The surface that the binder covered on its target, an RNA-binding protein from Portibacter, was almost entirely helical. A hydrophobic stretch of isoleucine, leucine and phenylalanine side chains led to a pair of tyrosines, with lysines offering positive charge at both ends.

Target sequence: MPIKDILSNFIKQNKITPGYYNAKVQQIWEAKMGPSVNKHTRSVILSKDQLYIKVDSAPLKNEFMLSKDKIIALLNKELGSEIIKKIFIN

Starting binder, a 90-residue minibinder: SSKNLKKFAKLLKKIFRKAFYQAGVSKSEIKKMSFDELVERIIESFRGEDEEENKELEKFLRFIKKDVKNEGIDFDDDDDEEEFLKLLNQ

All structures and binding outcomes described here were predicted by computation, and none was measured in an experiment.

Residues below belong to the binder unless identified as the target's. Binder helix 1 ran along the hydrophobic stretch, helix 3 met target K4 and L7, and helix 4 laid F60 and F63 against target Y20 and Y21. Each variant was made from the baseline, meaning the best design up to that point.

## Variant 1: A19G

Against the starting baseline, A19G was predicted to leave binding about the same. In helix 1, A19 had rested its methyl group on target I6, whereas glycine only grazed target I3, I6, L7 and F10. That small contact apparently contributed little, and the change was not kept.

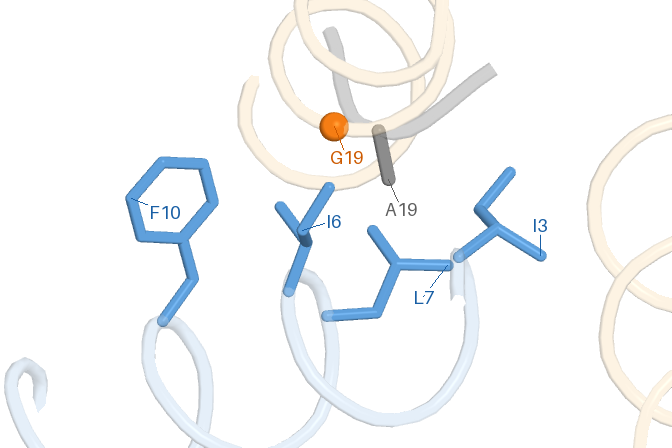
A19G near target I3, I6, L7 and F10, with the old side chain in gray, the new in orange and target residues in blue. The close-ups each come from a single predicted structure, whose polar contacts are dashed; the text goes by what most predictions agree on, which may be fewer bonds.

## Variant 2: F8Y+K18E

Predicted binding with F8Y+K18E held roughly level. Both changes lay in helix 1. Tyrosine kept the contacts of F8 with target G19 and Y20 and added target I16 and A23. Glutamate lay against target F10 as lysine had, suggesting that charge mattered little there. The baseline stood.

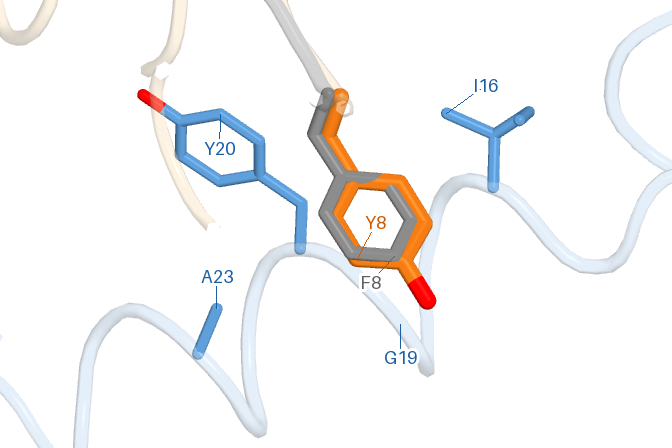
F8Y beside target I16, G19, Y20 and A23.

## Variant 3: K18L

With K18L, the binder appeared in the model to bind about as tightly. Lysine had touched target F10, but leucine found no lasting partner despite being more hydrophobic. Position 18 thus seemed peripheral to recognition, and lysine stayed.

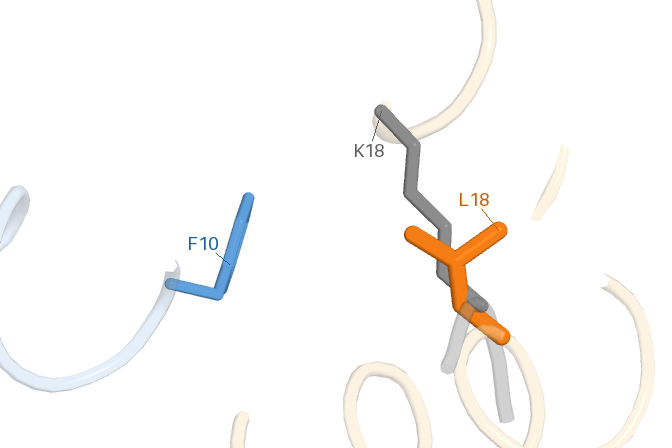
K18L beside target F10.

## Variant 4: I64V

I64V was predicted to make the binder stick more tightly. Valine, one carbon smaller, preserved this helix 4 position's contact with target Y20. Elsewhere, L12 gained target I16 and L61 lost target L7. A smaller side chain may have let the helix settle more comfortably, although the contacts offered no clear explanation. This variant became the baseline.

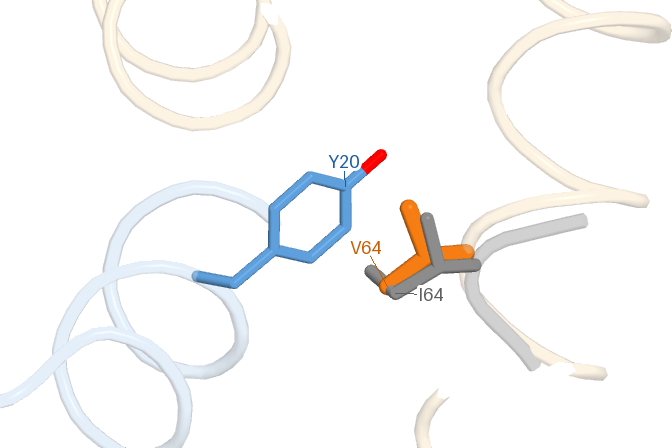
I64V beside target Y20.

## Variant 5: F8L+L11T

The sequence containing F8L+L11T bound with little change in predicted tightness. F8 had covered target I16, G19 and Y20, of which leucine retained only the tyrosine. Threonine gave up the contact of L11 with target I16. This part of helix 1 appeared to tolerate smaller side chains, but neither change was adopted.

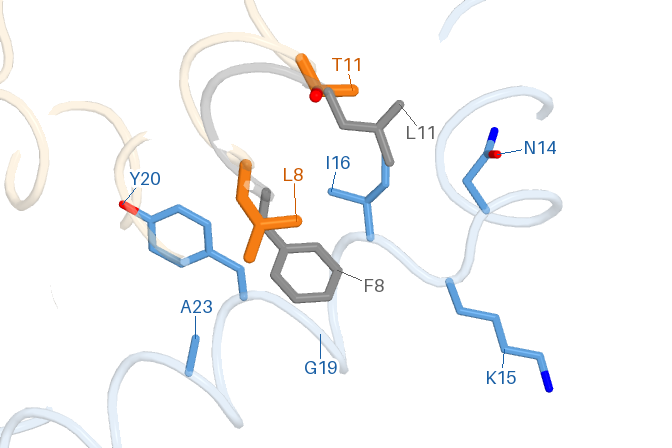
F8L+L11T with target N14, I16, G19 and Y20.

## Variant 6: I15K+E71D

Compared with the baseline, I15K+E71D was predicted to give a poorer binder. In helix 1, I15 had spanned target F10 and I16, while lysine met only the phenylalanine. In helix 4, aspartate preserved the salt bridge of E71 to target K24 and its hydrogen bond to target Q27. Placing a charge beside hydrophobic surface seemed the likelier cost, though this pair could not establish it. Both changes were dropped.

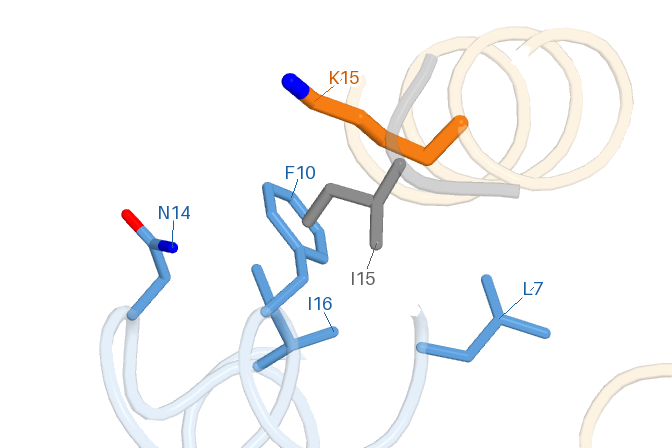
I15K among target L7, F10, N14 and I16.

## Variant 7: F60L+E71G

Computed binding with F60L+E71G worsened sharply. The complex could not be modelled reliably, so the new contacts were unknown. F60 had lain against target I16, T17, Y20 and Y21, and E71 had engaged target K24 and Q27. Helix 4 lost an aromatic ring and a carboxylate while gaining a flexible glycine, any of which could have contributed. The variant was discarded.

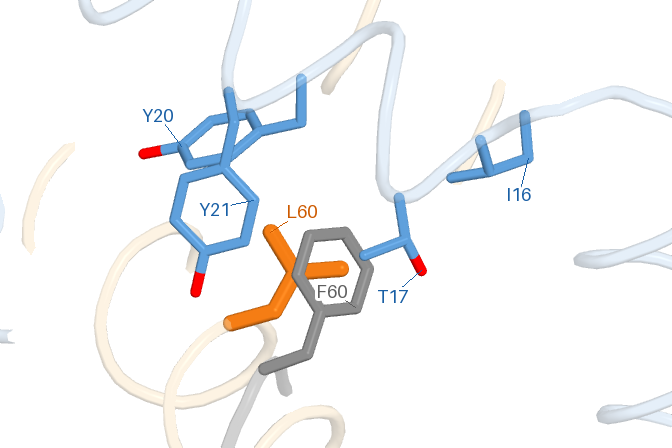
F60L with target I16, T17, Y20 and Y21.

## Variant 8: S2N+A9P+L57N

With S2N+A9P+L57N, the binder was predicted to bind far less tightly. N2 kept the serine's hydrogen bond to target Q27, and P9 pressed on target Y20, which alanine had only brushed. In helix 4, N57 replaced the leucine's glancing contacts with a hydrogen bond to target S8. Meanwhile, L11 and L12 lost hydrophobic contacts, and N54 lost a hydrogen bond to target K4. Proline may have distorted helix 1, or asparagine may have been too polar beside target L7 and I11. None was retained.

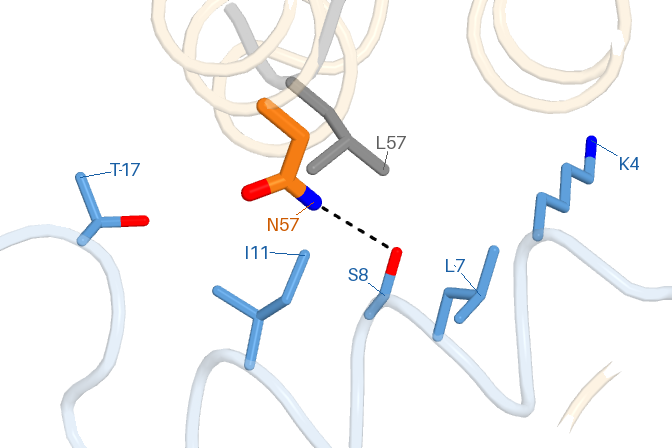
L57N near target K4, L7, S8 and I11.

## Variant 9: A9G+F16H+V64L

A9G+F16H+V64L made the binder stick much less tightly in the prediction, and no dependable arrangement of the two proteins emerged. Previously, F16 in helix 1 had covered target L7, while V64 and, faintly, A9 had met target Y20. A more polar ring against leucine, a helix loosened by glycine and crowding at the tyrosine were all plausible causes. The baseline remained in place.

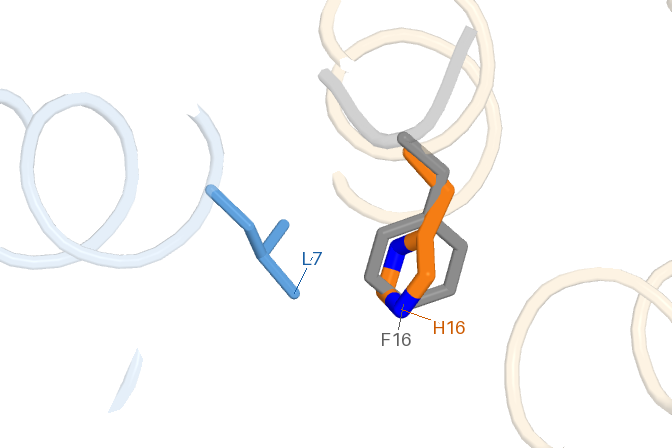
F16H beside target L7.

## Variant 10: F16R+F46W+L57M

The sequence containing F16R+F46W+L57M was computed to bind far more loosely, and its placement on the target was uncertain. Arginine put a charge where F16 had met target L7. Tryptophan enlarged the helix 3 ring that had rested on target K4, and methionine replaced a lightly engaged leucine. The variant was set aside. Both polar replacements of F16 had accompanied large losses, suggesting a hydrophobic preference, although neither was tested alone.

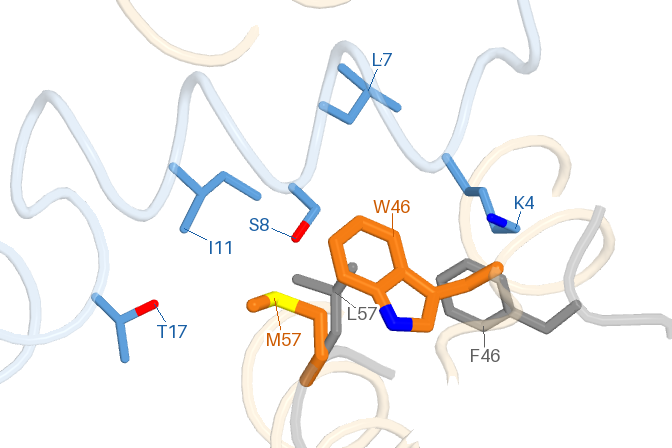
F46W+L57M near target K4, L7, S8 and I11.

## Variant 11: L12Y+A19V+F63R

Against the baseline, L12Y+A19V+F63R was predicted to leave a much poorer binder. F63 had nestled among target Y20, Y21, K24 and L79, but arginine offered only a hydrogen bond to the backbone of target L79. Y12 exchanged target I11 for target Y20 and hydrogen-bonded to the backbone of target I16, while V19 added target F10. The new polar bonds probably could not repay the lost nonpolar packing. None of the changes went forward.

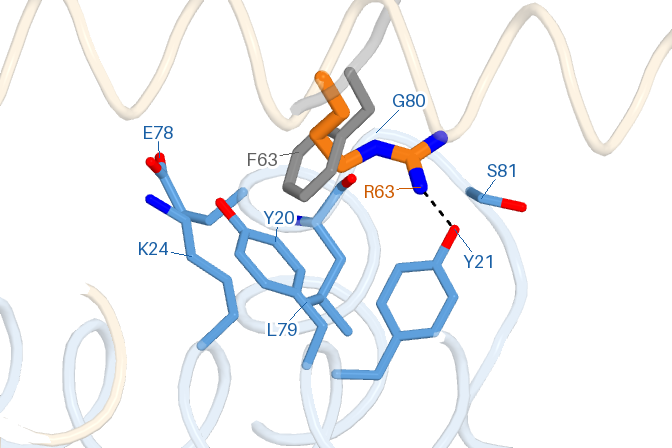
F63R among target Y20, Y21, K24 and L79.

## Variant 12: N54D+F63K+E71N

Modelled binding with N54D+F63K+E71N worsened greatly. All three changes were in helix 4. D54 turned a hydrogen bond with target K4 into a salt bridge. K63 touched target Y20 and hydrogen-bonded to target Y21, but lost target K24 and L79. N71 kept target Q27 while surrendering the salt bridge to target K24, and L5 also lost much of its packing. Adding positive charge and removing negative charge near target K24 may have unsettled this end of the interface. The variant was not kept.

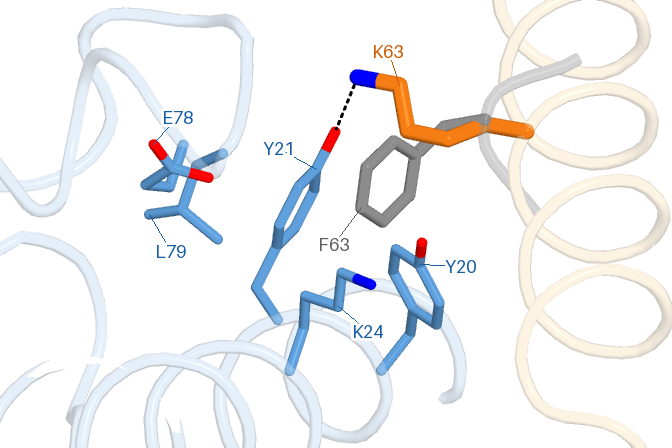
F63K among target Y20, Y21, K24, E78 and L79.

## Variant 13: F8I+I42F+N54D

With F8I+I42F+N54D, the binder appeared in the model to bind more tightly. I8 kept only target Y20 from the former ring's contacts. In helix 3, F42 reached target I3, K4 and L7, where isoleucine had met just the leucine. D54 again formed a salt bridge with target K4. Broader nonpolar coverage and charge pairing around that lysine plausibly helped, though no single change could be credited. All three entered the baseline.

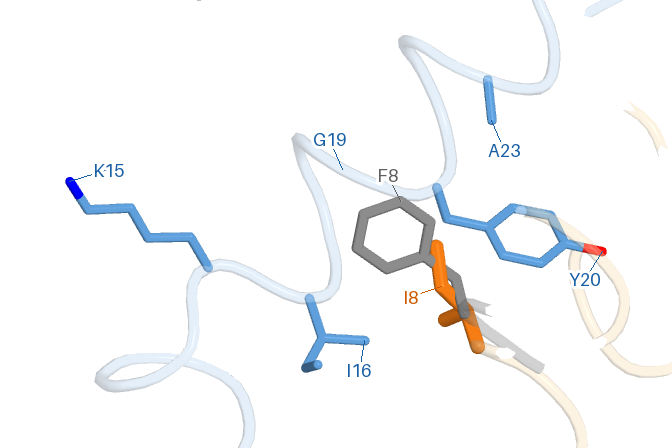
F8I near target I16, G19, Y20 and A23.

## Variant 14: Q22A

Q22A was predicted to leave the binder sticking much as before. In helix 1, the glutamine had only skimmed target I6, and alanine made no consistent contact. There was apparently little to lose, and the baseline kept glutamine.

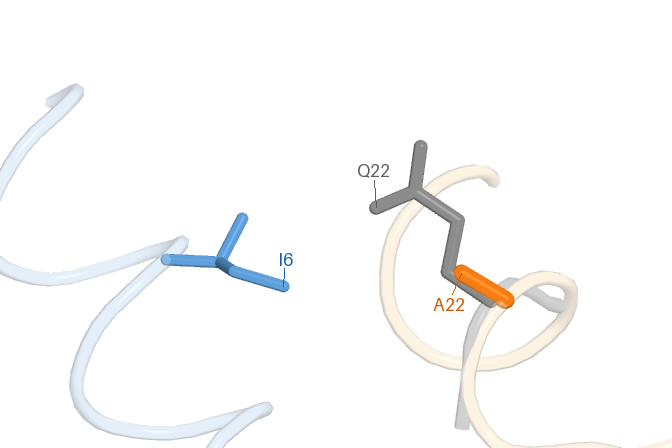
Q22A beside target I6.

## Variant 15: E71D

The sequence containing E71D bound with essentially unchanged computed tightness. The shorter acid still formed the salt bridge to target K24 and the hydrogen bond to target Q27. Although the baseline had since changed, this tolerance pointed to I15K as the probable liability in variant 6. Glutamate stayed.

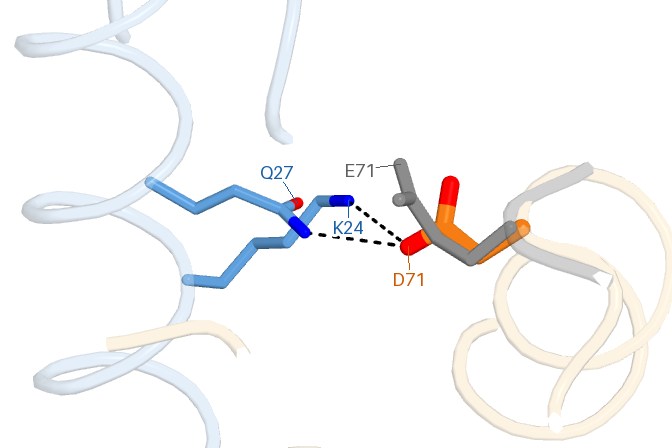
E71D with target K24 and Q27.

## Variant 16: F60L

Relative to the baseline, F60L was predicted to produce a far poorer binder. Leucine still met target T17, Y20 and Y21, but no longer reached target I16, and D67 lost its packing against target Y20. Hydrophobicity alone seemed insufficient, probably because the broad, flat ring filled this site as leucine could not. The change was rejected, and it might also have accounted for much of the loss in variant 7.

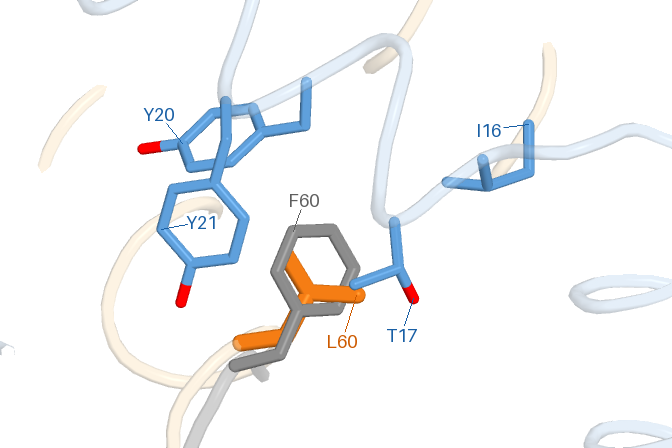
F60L among target I16, T17, Y20 and Y21.

## Variant 17: L11K+I15L

Predicted binding with L11K+I15L improved. L11 had touched target F10, whereas lysine lay along target N14 and I16 and hydrogen-bonded to the asparagine. At position 15, leucine kept target F10 and traded target L7 for target N14 and I16. Lysine, with its nonpolar stem and polar tip, seemed suited to this mixed surface, while leucine kept the neighboring site hydrophobic. Their contributions were not separated, and both joined the baseline.

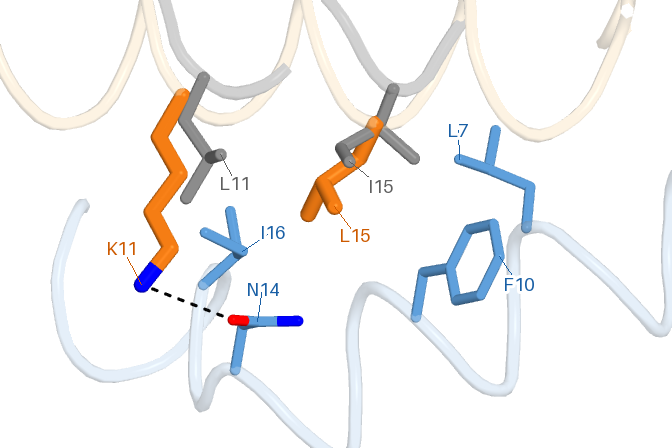
L11K+I15L with target L7, F10, N14 and I16.

## Variant 18: Q22V+L61W

With Q22V+L61W, the binder was expected to bind much less tightly. Valine touched target I6, as glutamine did in this baseline. In helix 4, tryptophan pressed against target I11, which L61 had scarcely reached, while I8 lost target I16 and G19 and K11 lost its packing on target N14. Since position 22 had tolerated alanine, crowding by the bulky indole was a reasonable but unproven explanation. Neither change was kept.

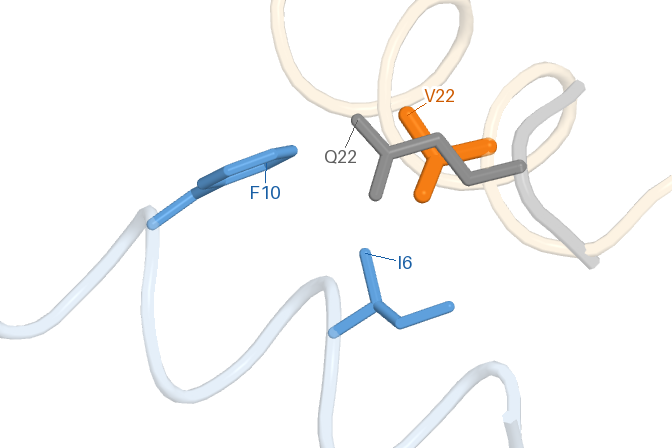
Q22V near target I6 and F10.

## Variant 19: S2N+L57M

The sequence containing S2N+L57M was predicted to bind about as tightly as the baseline, which stood. Asparagine preserved the hydrogen bond to target Q27, and methionine retained target I11 while losing target S8. Tolerance of this pair suggested that their companion changes had caused the losses in variants 8 and 10.

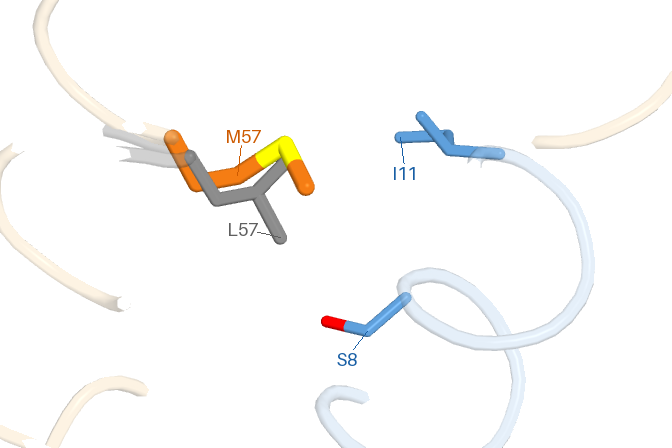
L57M beside target S8 and I11.

## What the target wanted from a binder

The best design was variant 17, which carried F8I+L11K+I15L+I42F+N54D+I64V. It was predicted to bind far better than the starting binder, and its interface was modelled with confidence.

Final sequence: SSKNLKKIAKKLKKLFRKAFYQAGVSKSEIKKMSFDELVERFIESFRGEDEEEDKELEKFLRFVKKDVKNEGIDFDDDDDEEEFLKLLNQ

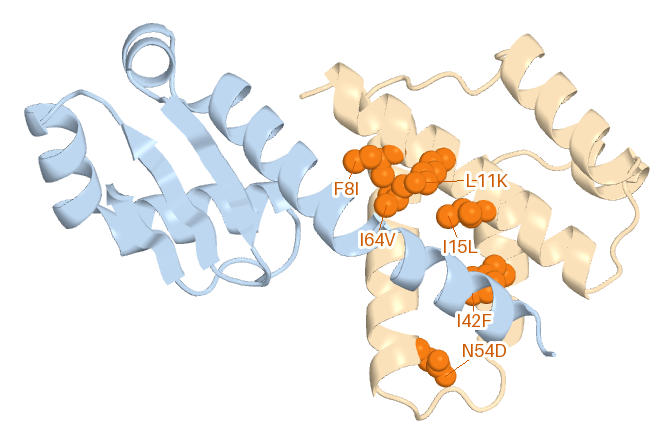
The whole final complex, with the target in pale blue, the binder in pale orange and side chains that differ from the start as orange spheres.

The predictions favored aromatic rings on helix 4 against target Y20 and Y21. The evidence was clearest for F60, while support for F63 came from combined changes. Beside them, the smaller valine was preferred to isoleucine at position 64. Along the target's hydrophobic stretch, the favored design placed nonpolar L12, L15, F16 and F42. Around this core it matched polar partners: D54 with target K4, E53 with target K12, K11 with target N14, and D67 and E71 with target K24. Either acid served at position 71, and positions 8, 18, 19 and 22 accepted some variation.

The predictions disfavored reducing F60 to leucine. Less directly, because these changes came in combinations, they also argued against positive charge at 15 or 63, polar side chains at 16 or 57, proline or glycine at 9, and tryptophan at 61. Overall, they favored a closely fitted nonpolar core on intact helices, with charged groups placed where the target offered them a partner.